# Nanobody variants against a tick BACK domain

The starting nanobody covered a mostly helical, hydrophobic surface with charged edges on a BACK domain-containing protein from hard ticks (Ixodidae). All structures and changes in binding described here came from computation, not experiment.

Target sequence: MHGVLVENVAMLYAAAIKFEAKDLEEFCFRFAMNHLTAVVQTDAFHKLEESAVKSFITKAAVYGAFKY

Starting nanobody (VHH, 125 residues): QVQLQESGGGLVQAGGSLRLSCAASGGTSSIFFVGWFRQAPGKEREFVAASLVGDGGPYYADSVRGRFTISRDNAKNTVYLEMNSLKPEDTAVYYCAAATSDSYGSYDLEEFMFWGQGTQVTVSS

Folding the sequences together gives this model.
Amino acid sequence: MHGVLVENVAMLYAAAIKFEAKDLEEFCFRFAMNHLTAVVQTDAFHKLEESAVKSFITKAAVYGAFKY
Amino acid sequence: QVQLQESGGGLVQAGGSLRLSCAASGGTSSIFFVGWFRQAPGKEREFVAASLVGDGGPYYADSVRGRFTISRDNAKNTVYLEMNSLKPEDTAVYYCAAATSDSYGSYDLEEFMFWGQGTQVTVSS
């Protein structure tokens, strides 16, 4: 049994962007921010397309994740 | 392999209701996402509603929020889309899609989502 997990949220984020599922995209982003260090080390995150990575990093900067 | 089969489409008058079903079979224990998408003639496939296993969802497109309800029957591996207050603009082929978590699987988005063959919904004015 599987739900949204650290291991799969990056792939779901990318799918949400592709299909313009805005509420799902926001949920995935917020979930990822709550688990950021772990999420960025996952295979799913490493497999993201460049545009999705840029989008994620830009949103994270606005959210305040990159202080220092 | 996960296989999805939609049913419940048809012709309905504006203001009417339909319930779509999506029955899943195969490797269903790894499914963490099931959703509904739709495609009108000449348009790209668009998101309608999604349900996540665990504590996620439900999620809806703005155009259907308040009118459509997604639900699941985990014992039957079936996801439903209850569509109320239907409008001619809801006319489309409705697709069920699922995503699995797979420790040995593909990292390709195409293999990330499994799609049904679709069911036609036509809403007359």

Numbering is sequential along each chain and follows no antibody scheme. Initially, the binder's CDR1 lay against target G3, N8, L12 and L24, its CDR2 against D23, L24 and F27, and its CDR3 against M11, L12 and K47. Its framework covered target F19 and A21, and binder R65 formed a salt bridge with target D23.

Each variant was built on the running best and compared with it. All mutations are in the binder.

## 1. F32L

With F32L in CDR1, predicted affinity fell. The phenylalanine had packed against target G3, N8 and L12, whereas the variant could not be placed reliably on the target. Leucine kept the hydrophobic character, so the ring's size or flat shape may have mattered here.

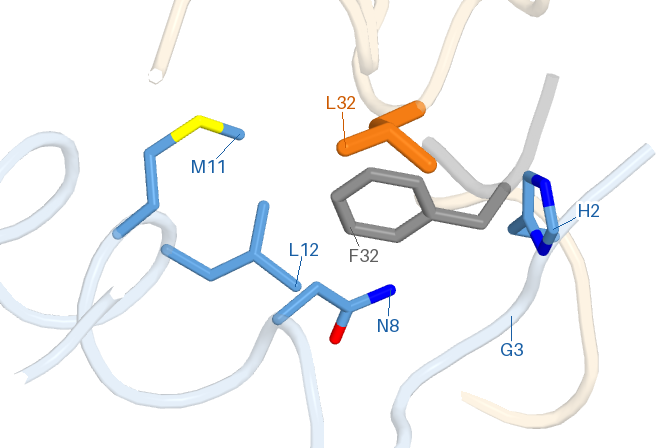
F32L near target G3, N8 and L12, with the old side chain gray, the new one orange and target residues blue. The close-ups each come from a single predicted structure, whose polar contacts are dashed; some don't hold up in repeat predictions, and the text doesn't count them.

## 2. S30N and F32S

Computed binding went down with the CDR1 pair S30N and F32S. Binder S30 had made no steady contact, while F32S removed the ring lying on target G3, N8 and L12. No dependable binding mode emerged. Lost packing was a plausible cause, though the mutations were not separated.

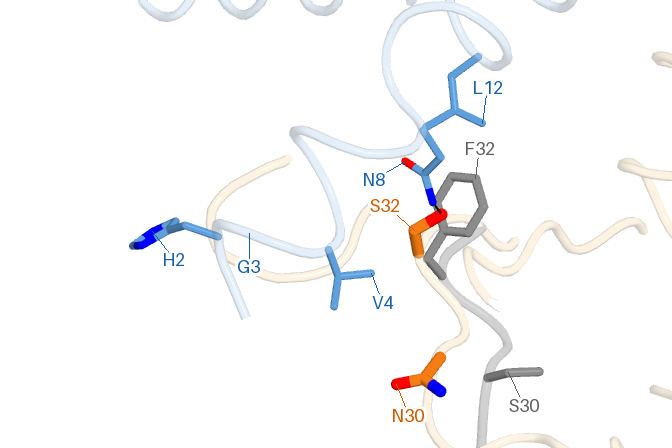
F32S and S30N near target H2, G3, N8 and L12.

## 3. L52N, Y59G and L109M

The predicted effect of L52N, Y59G and L109M was negative. Binder L52 and Y59 had both covered target F27, with Y59 also reaching D23 and L24, while L109 only grazed target M11 and A14. The variant's placement was uncertain, perhaps because asparagine and glycine together stripped away CDR2's hydrophobic cover.

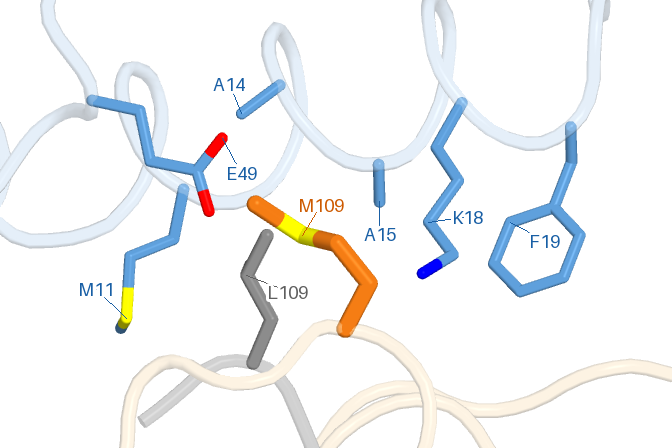
L109M near target M11, A14, A15 and K18.

## 4. S30D and Y59V

S30D with Y59V left computed binding about level. Binder D30 only brushed target H2. Valine at 59 still packed on target D23 and L24 but fell short of F27, so a smaller hydrophobic residue seemed tolerable in this setting.

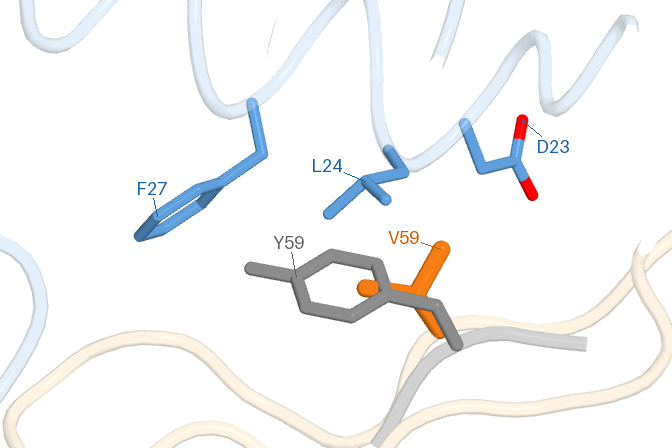
Y59V beside target D23, L24 and F27.

## 5. L52P and Y59M

Predicted affinity was essentially unchanged by L52P and Y59M. Proline gave up the leucine's packing on target F27, while the flexible methionine kept the tyrosine's partners, target D23, L24 and F27. The binder shifted and its Y107 gained target M11 and A44, which may have offset the loss.

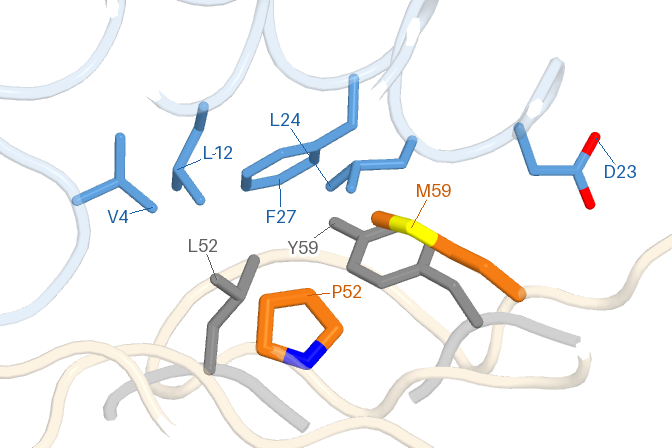
Y59M and L52P near target L12, D23, L24 and F27.

## 6. F32W and S101P

The modelled interface deteriorated with F32W and S101P. Binder F32 had rested on target G3, N8 and L12, and S101 had skimmed N8, but the variant had no convincing position. Tryptophan might have been too bulky, or proline might have distorted CDR3.

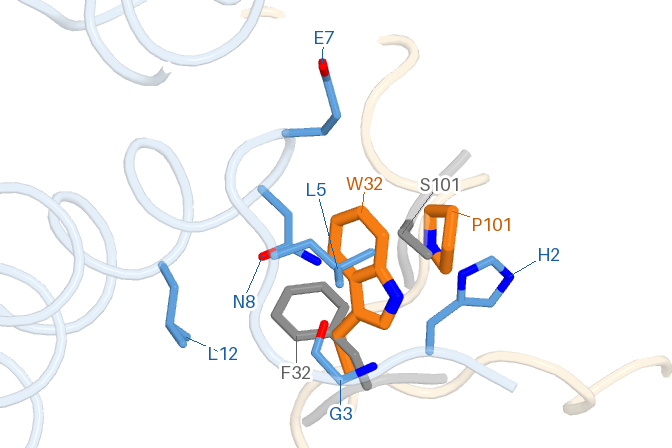
F32W and S101P, laid onto the earlier design's pose, near target G3, L5, N8 and L12.

## 7. F32Y and D55Y

F32Y and D55Y together improved the modelled interface, and this variant became the running best. Binder D55 had lacked a steady partner. Y55 packed on target L5, F27 and F31 and hydrogen-bonded to the backbone of M1 and H2, suggesting a good match for a hydrophobic patch bordered by exposed backbone.

The ring at 32 kept target N8 and traded G3 and L12 for V4 and L5, while binder Y107 gained target M11 and A44. Neither mutation was tested alone.

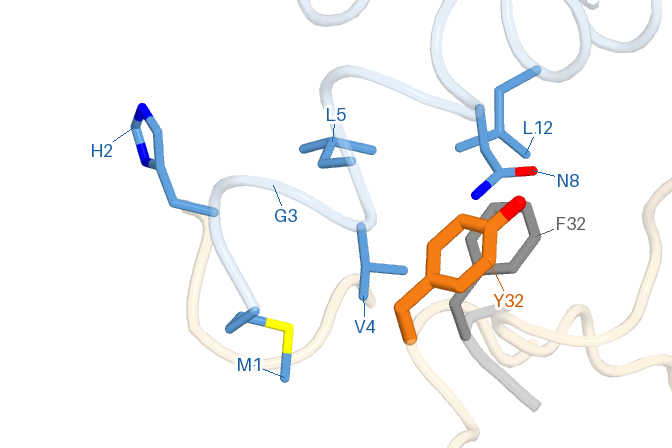
F32Y near target V4, L5, N8 and L12.

## 8. F33L and S101D

Computed binding went down sharply with F33L and S101D. Binder F33 had packed on target L12 and L24, and S101 on target V4. The variant found no trustworthy fit. Shrinking the ring and putting a charge beside a valine could each have hurt.

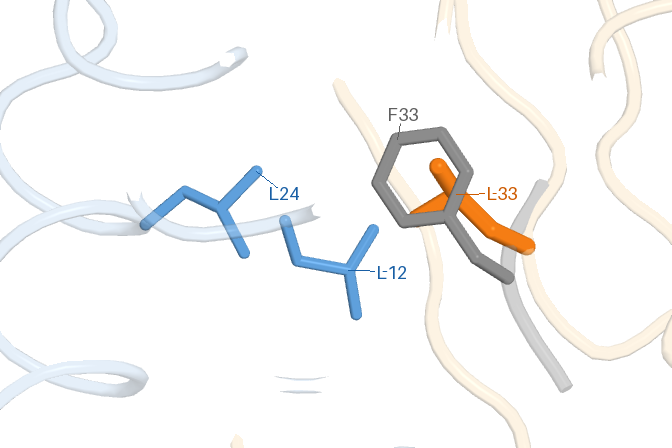
F33L beside target L12 and L24.

## 9. Y59F

Predicted affinity rose with Y59F, which was carried forward. Both rings packed on target D23, L24 and F27, so the hydroxyl appeared dispensable, and removing it may have suited this partly nonpolar site.

Nearby, binder Y55 gained target V4 and a hydrogen bond to the L5 backbone, while losing F27 and its bond to H2. Binder F33 left target L24.

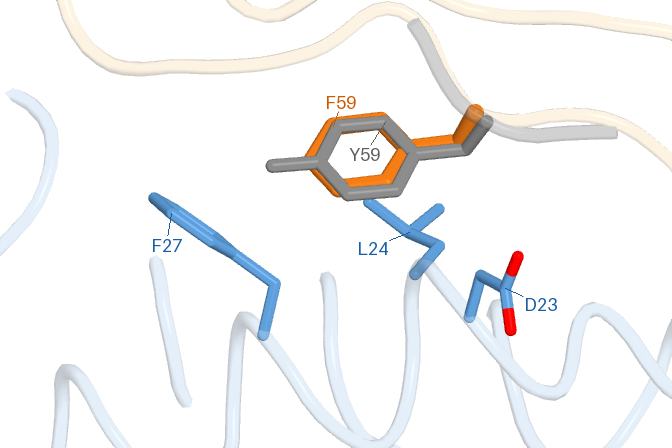
Y59F beside target D23, L24 and F27.

## 10. Y32F and M113F

Y32F with M113F had a positive predicted effect, giving a new running best. Binder M113 had hardly reached target F19, whereas F113 packed on L12 and A15, plausibly extending CDR3's hydrophobic cover. Position 32 kept target V4 and N8 and exchanged L12 for L5.

Binder L52 gained target L12 and binder Y104 gained E7, while Y55 lost target V4 and Y107 lost M11 and A44. The gain could not be assigned to either mutation.

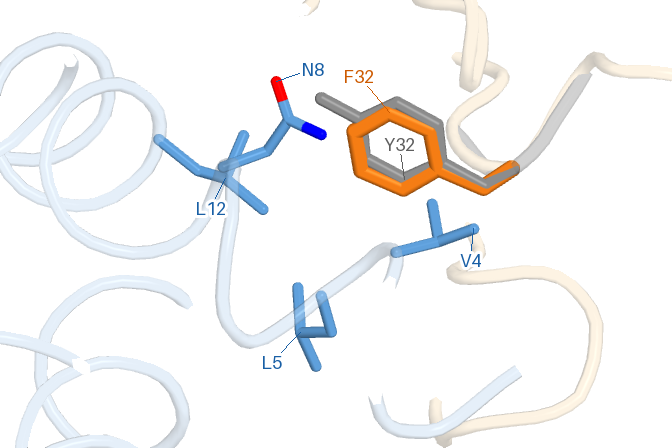
Y32F near target V4, L5, N8 and L12.

## 11. Y55I and F59I

The modelled interface deteriorated greatly with Y55I and F59I. Binder I55 packed on target L5 and F27, but lost F31 and had no hydroxyl to bond to the L5 backbone. I59 kept target D23, L24 and F27, while binder L52 lost target L12 and L24. New contacts elsewhere, including binder F33 and F47 on target L24, apparently could not compensate.

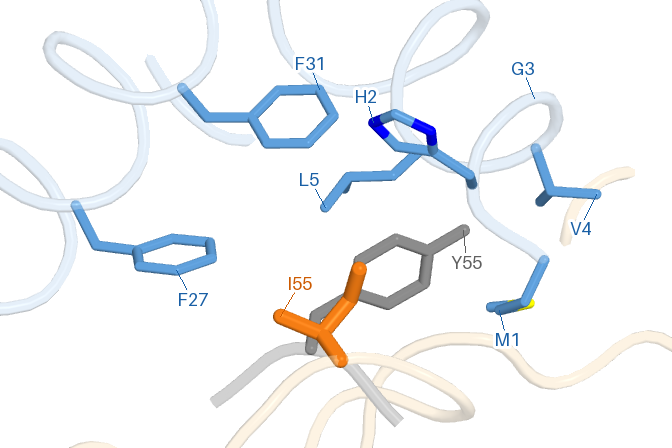
Y55I near target L5, F27 and F31.

## 12. Y55L and F113V

Predicted affinity fell steeply with Y55L and F113V. Binder L55 lay on target M1, H2 and L5, without the tyrosine's F31 contact or backbone hydrogen bond. V113 no longer reached target L12 and A15, and binder L52 lost target L24. Both substitutions replaced rings with smaller side chains that probably filled their sites less well.

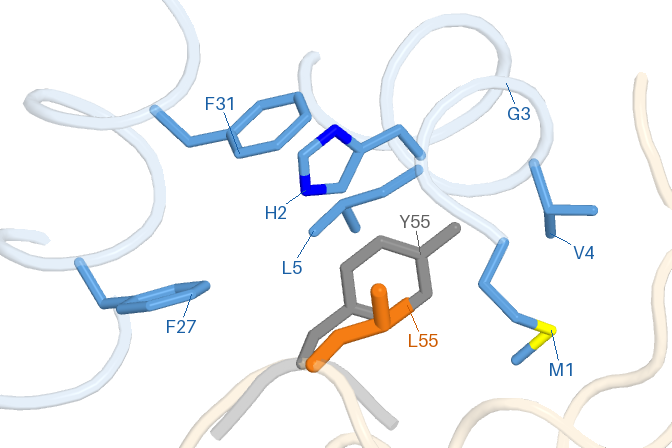
Y55L near target M1, H2, L5 and F31.

## 13. F32N, Y104D and Y107D

Computed binding went up with F32N, Y104D and Y107D, and all were carried forward. In place of the ring's packing on target V4, L5 and N8, binder N32 sat against G3 and hydrogen-bonded to N8. Binder S29 packed on target M1, and S29 and S30 formed backbone-to-backbone hydrogen bonds with target H2 and G3. A compact amide may have let CDR1 pair with the target's N-terminus while still holding N8.

In CDR3, position 104 exchanged packing on target E7 and D43 for a backbone hydrogen bond with K47, which D107 now only grazed. Added negative charge might have suited that lysine, although no salt bridge appeared. Binder R45 and F47 lost target F19, and L52 lost target L12. The individual contributions remained unresolved.

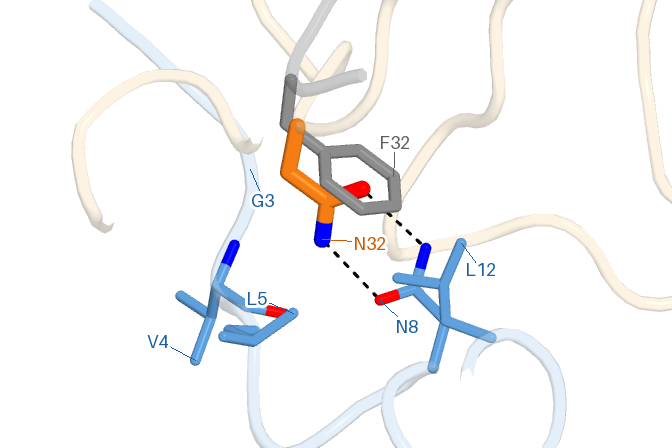
F32N near target G3, V4, L5 and N8.

## 14. G56A and L109F

The predicted effect of G56A and L109F was negative. Binder A56 packed on target F27, which the glycine had only brushed, while Y55 lost that contact. F109 added target M11 and F19 to the leucine's A14, A15 and K18. Despite this broader packing, binder D107 came up against target E49, and repulsion between the acids may have contributed.

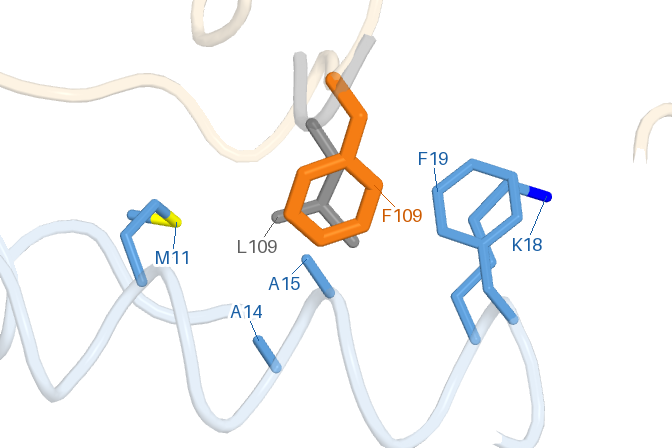
L109F near target M11, A14, A15, K18 and F19.

## 15. F59I

With F59I alone, predicted affinity fell a long way. The phenylalanine had covered target D23, L24 and F27, and the variant could not be positioned reliably. Valine and methionine had been tolerated in earlier combinations, so the dependence on a ring may have been particular to this later interface.

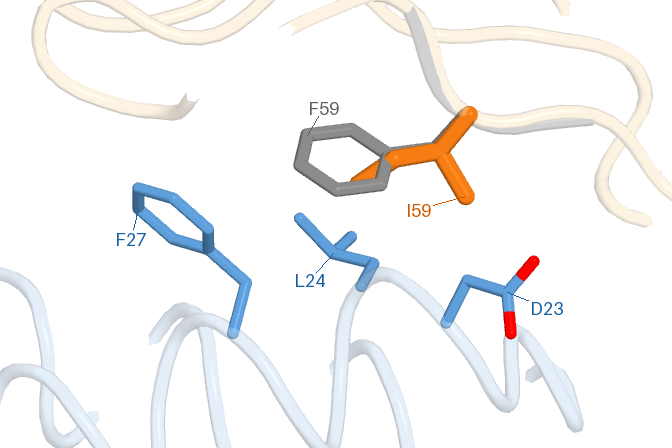
F59I, laid onto the earlier design's pose, beside target D23, L24 and F27.

## 16. N32F, Y55D and F59Y

N32F, Y55D and F59Y, each restoring a starting residue, made the modelled interface deteriorate severely. Binder D55 kept none of the tyrosine's contacts with target H2, V4, L5, F27 and F31. F32 returned to target V4, L5 and N8, but the side-chain hydrogen bond to N8 vanished, as did the backbone pairing of binder S29 and S30. Y59 kept the phenylalanine's partners, so the other mutations were the likelier causes.

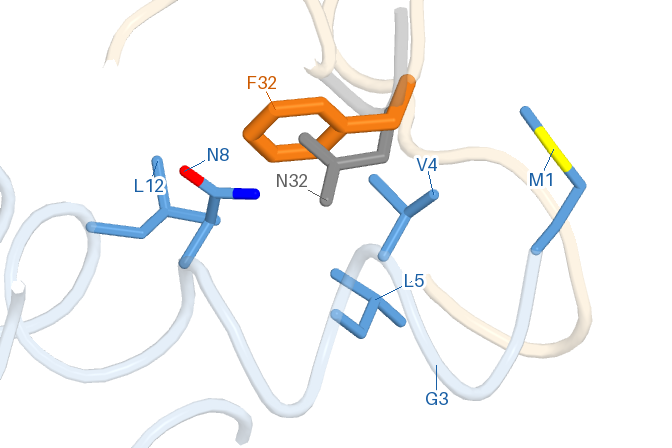
N32F near target G3, V4, L5 and N8.

## 17. G56A

On its own, G56A had a roughly neutral predicted effect. The added methyl group packed on target F27 while binder Y55 lost it, apparently an even trade. This pointed to L109F, alone or in combination, as the source of the decline in variant 14.

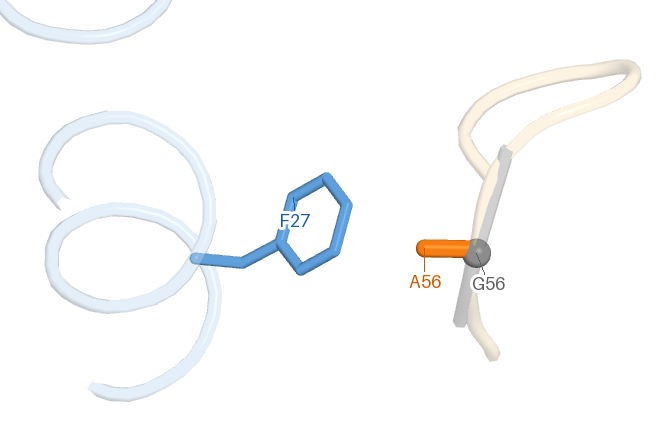
G56A beside target F27.

## 18. Y55D and F59Y

Computed binding went far down with Y55D and F59Y, even with binder N32 retained. No reliable complex was modelled. Aspartate was presumably a poor substitute for the tyrosine spanning target H2, V4, L5, F27 and F31, although the hydroxyl restored at 59 probably cost something too.

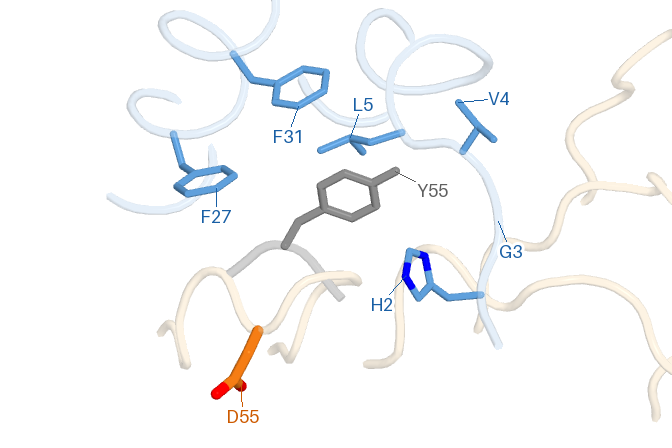
Y55D, laid onto the earlier design's pose, near target H2, V4, L5, F27 and F31.

## 19. S29R

Predicted affinity held about steady with S29R. The arginine lost the serine's packing on target M1 but kept the backbone-to-backbone hydrogen bond with H2. That bond needs no particular side chain, which probably explained the tolerance.

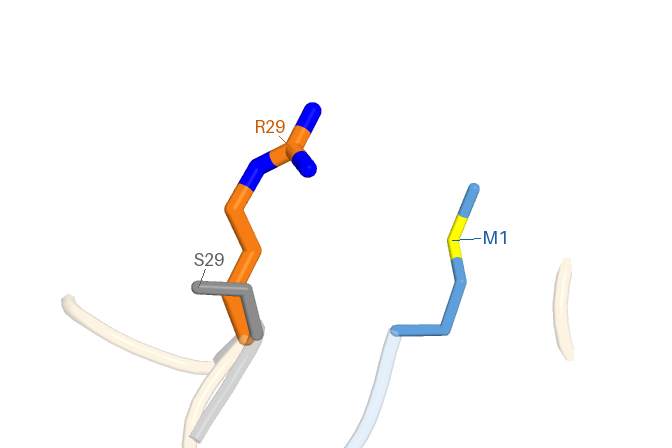
S29R beside target M1.

## The best design

Variant 13 was the best overall, carrying F32N, D55Y, Y59F, Y104D, Y107D and M113F. Its interface was modelled with confidence, and its predicted affinity was far above that of the starting nanobody.

Final sequence: QVQLQESGGGLVQAGGSLRLSCAASGGTSSINFVGWFRQAPGKEREFVAASLVGYGGPFYADSVRGRFTISRDNAKNTVYLEMNSLKPEDTAVYYCAAATSDSDGSDDLEEFFFWGQGTQVTVSS

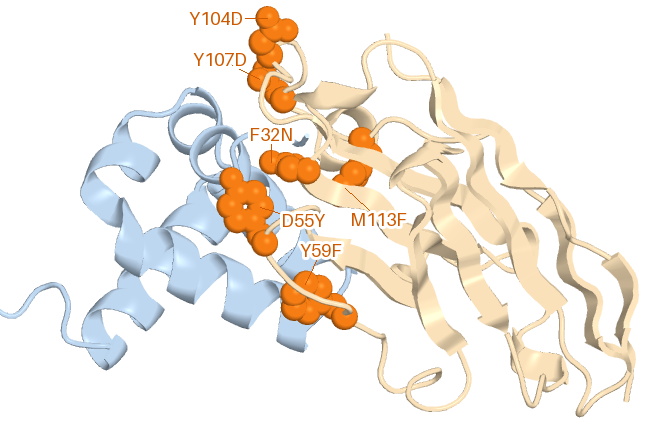
The whole final complex, with the target pale blue, the binder pale orange and side chains that differ from the start as orange spheres.

## What the target wants from a binder

The predictions favored aromatic CDR2 residues over the target's hydrophobic surface. Tyrosine at binder 55 could both cover target L5, F27 and F31 and hydrogen-bond to the backbone. Phenylalanine at 59 suited target D23, L24 and F27, with the clearest evidence from single mutations.

In CDR1, the favored arrangement had asparagine at 32 bonding to target N8, and the backbone of binder 29 to 31 pairing with target H2 and G3. Binder F33, L52, L109, F112 and F113 supplied further hydrophobic packing across the target's helices. Binder F37 and F47 covered target F19 and A21, and R65 kept its salt bridge with D23. Aspartates at 104 and 107 were accepted near target K47, and positions 29 and 56 tolerated the changes tried.

The predictions argued against isoleucine at 59 in the final interface and against aspartate, leucine or isoleucine at 55. They also disfavored shrinking the rings at 33 and 113, or enlarging 109 to phenylalanine. Apart from F59I, those warnings came from combined mutations and were correspondingly less certain.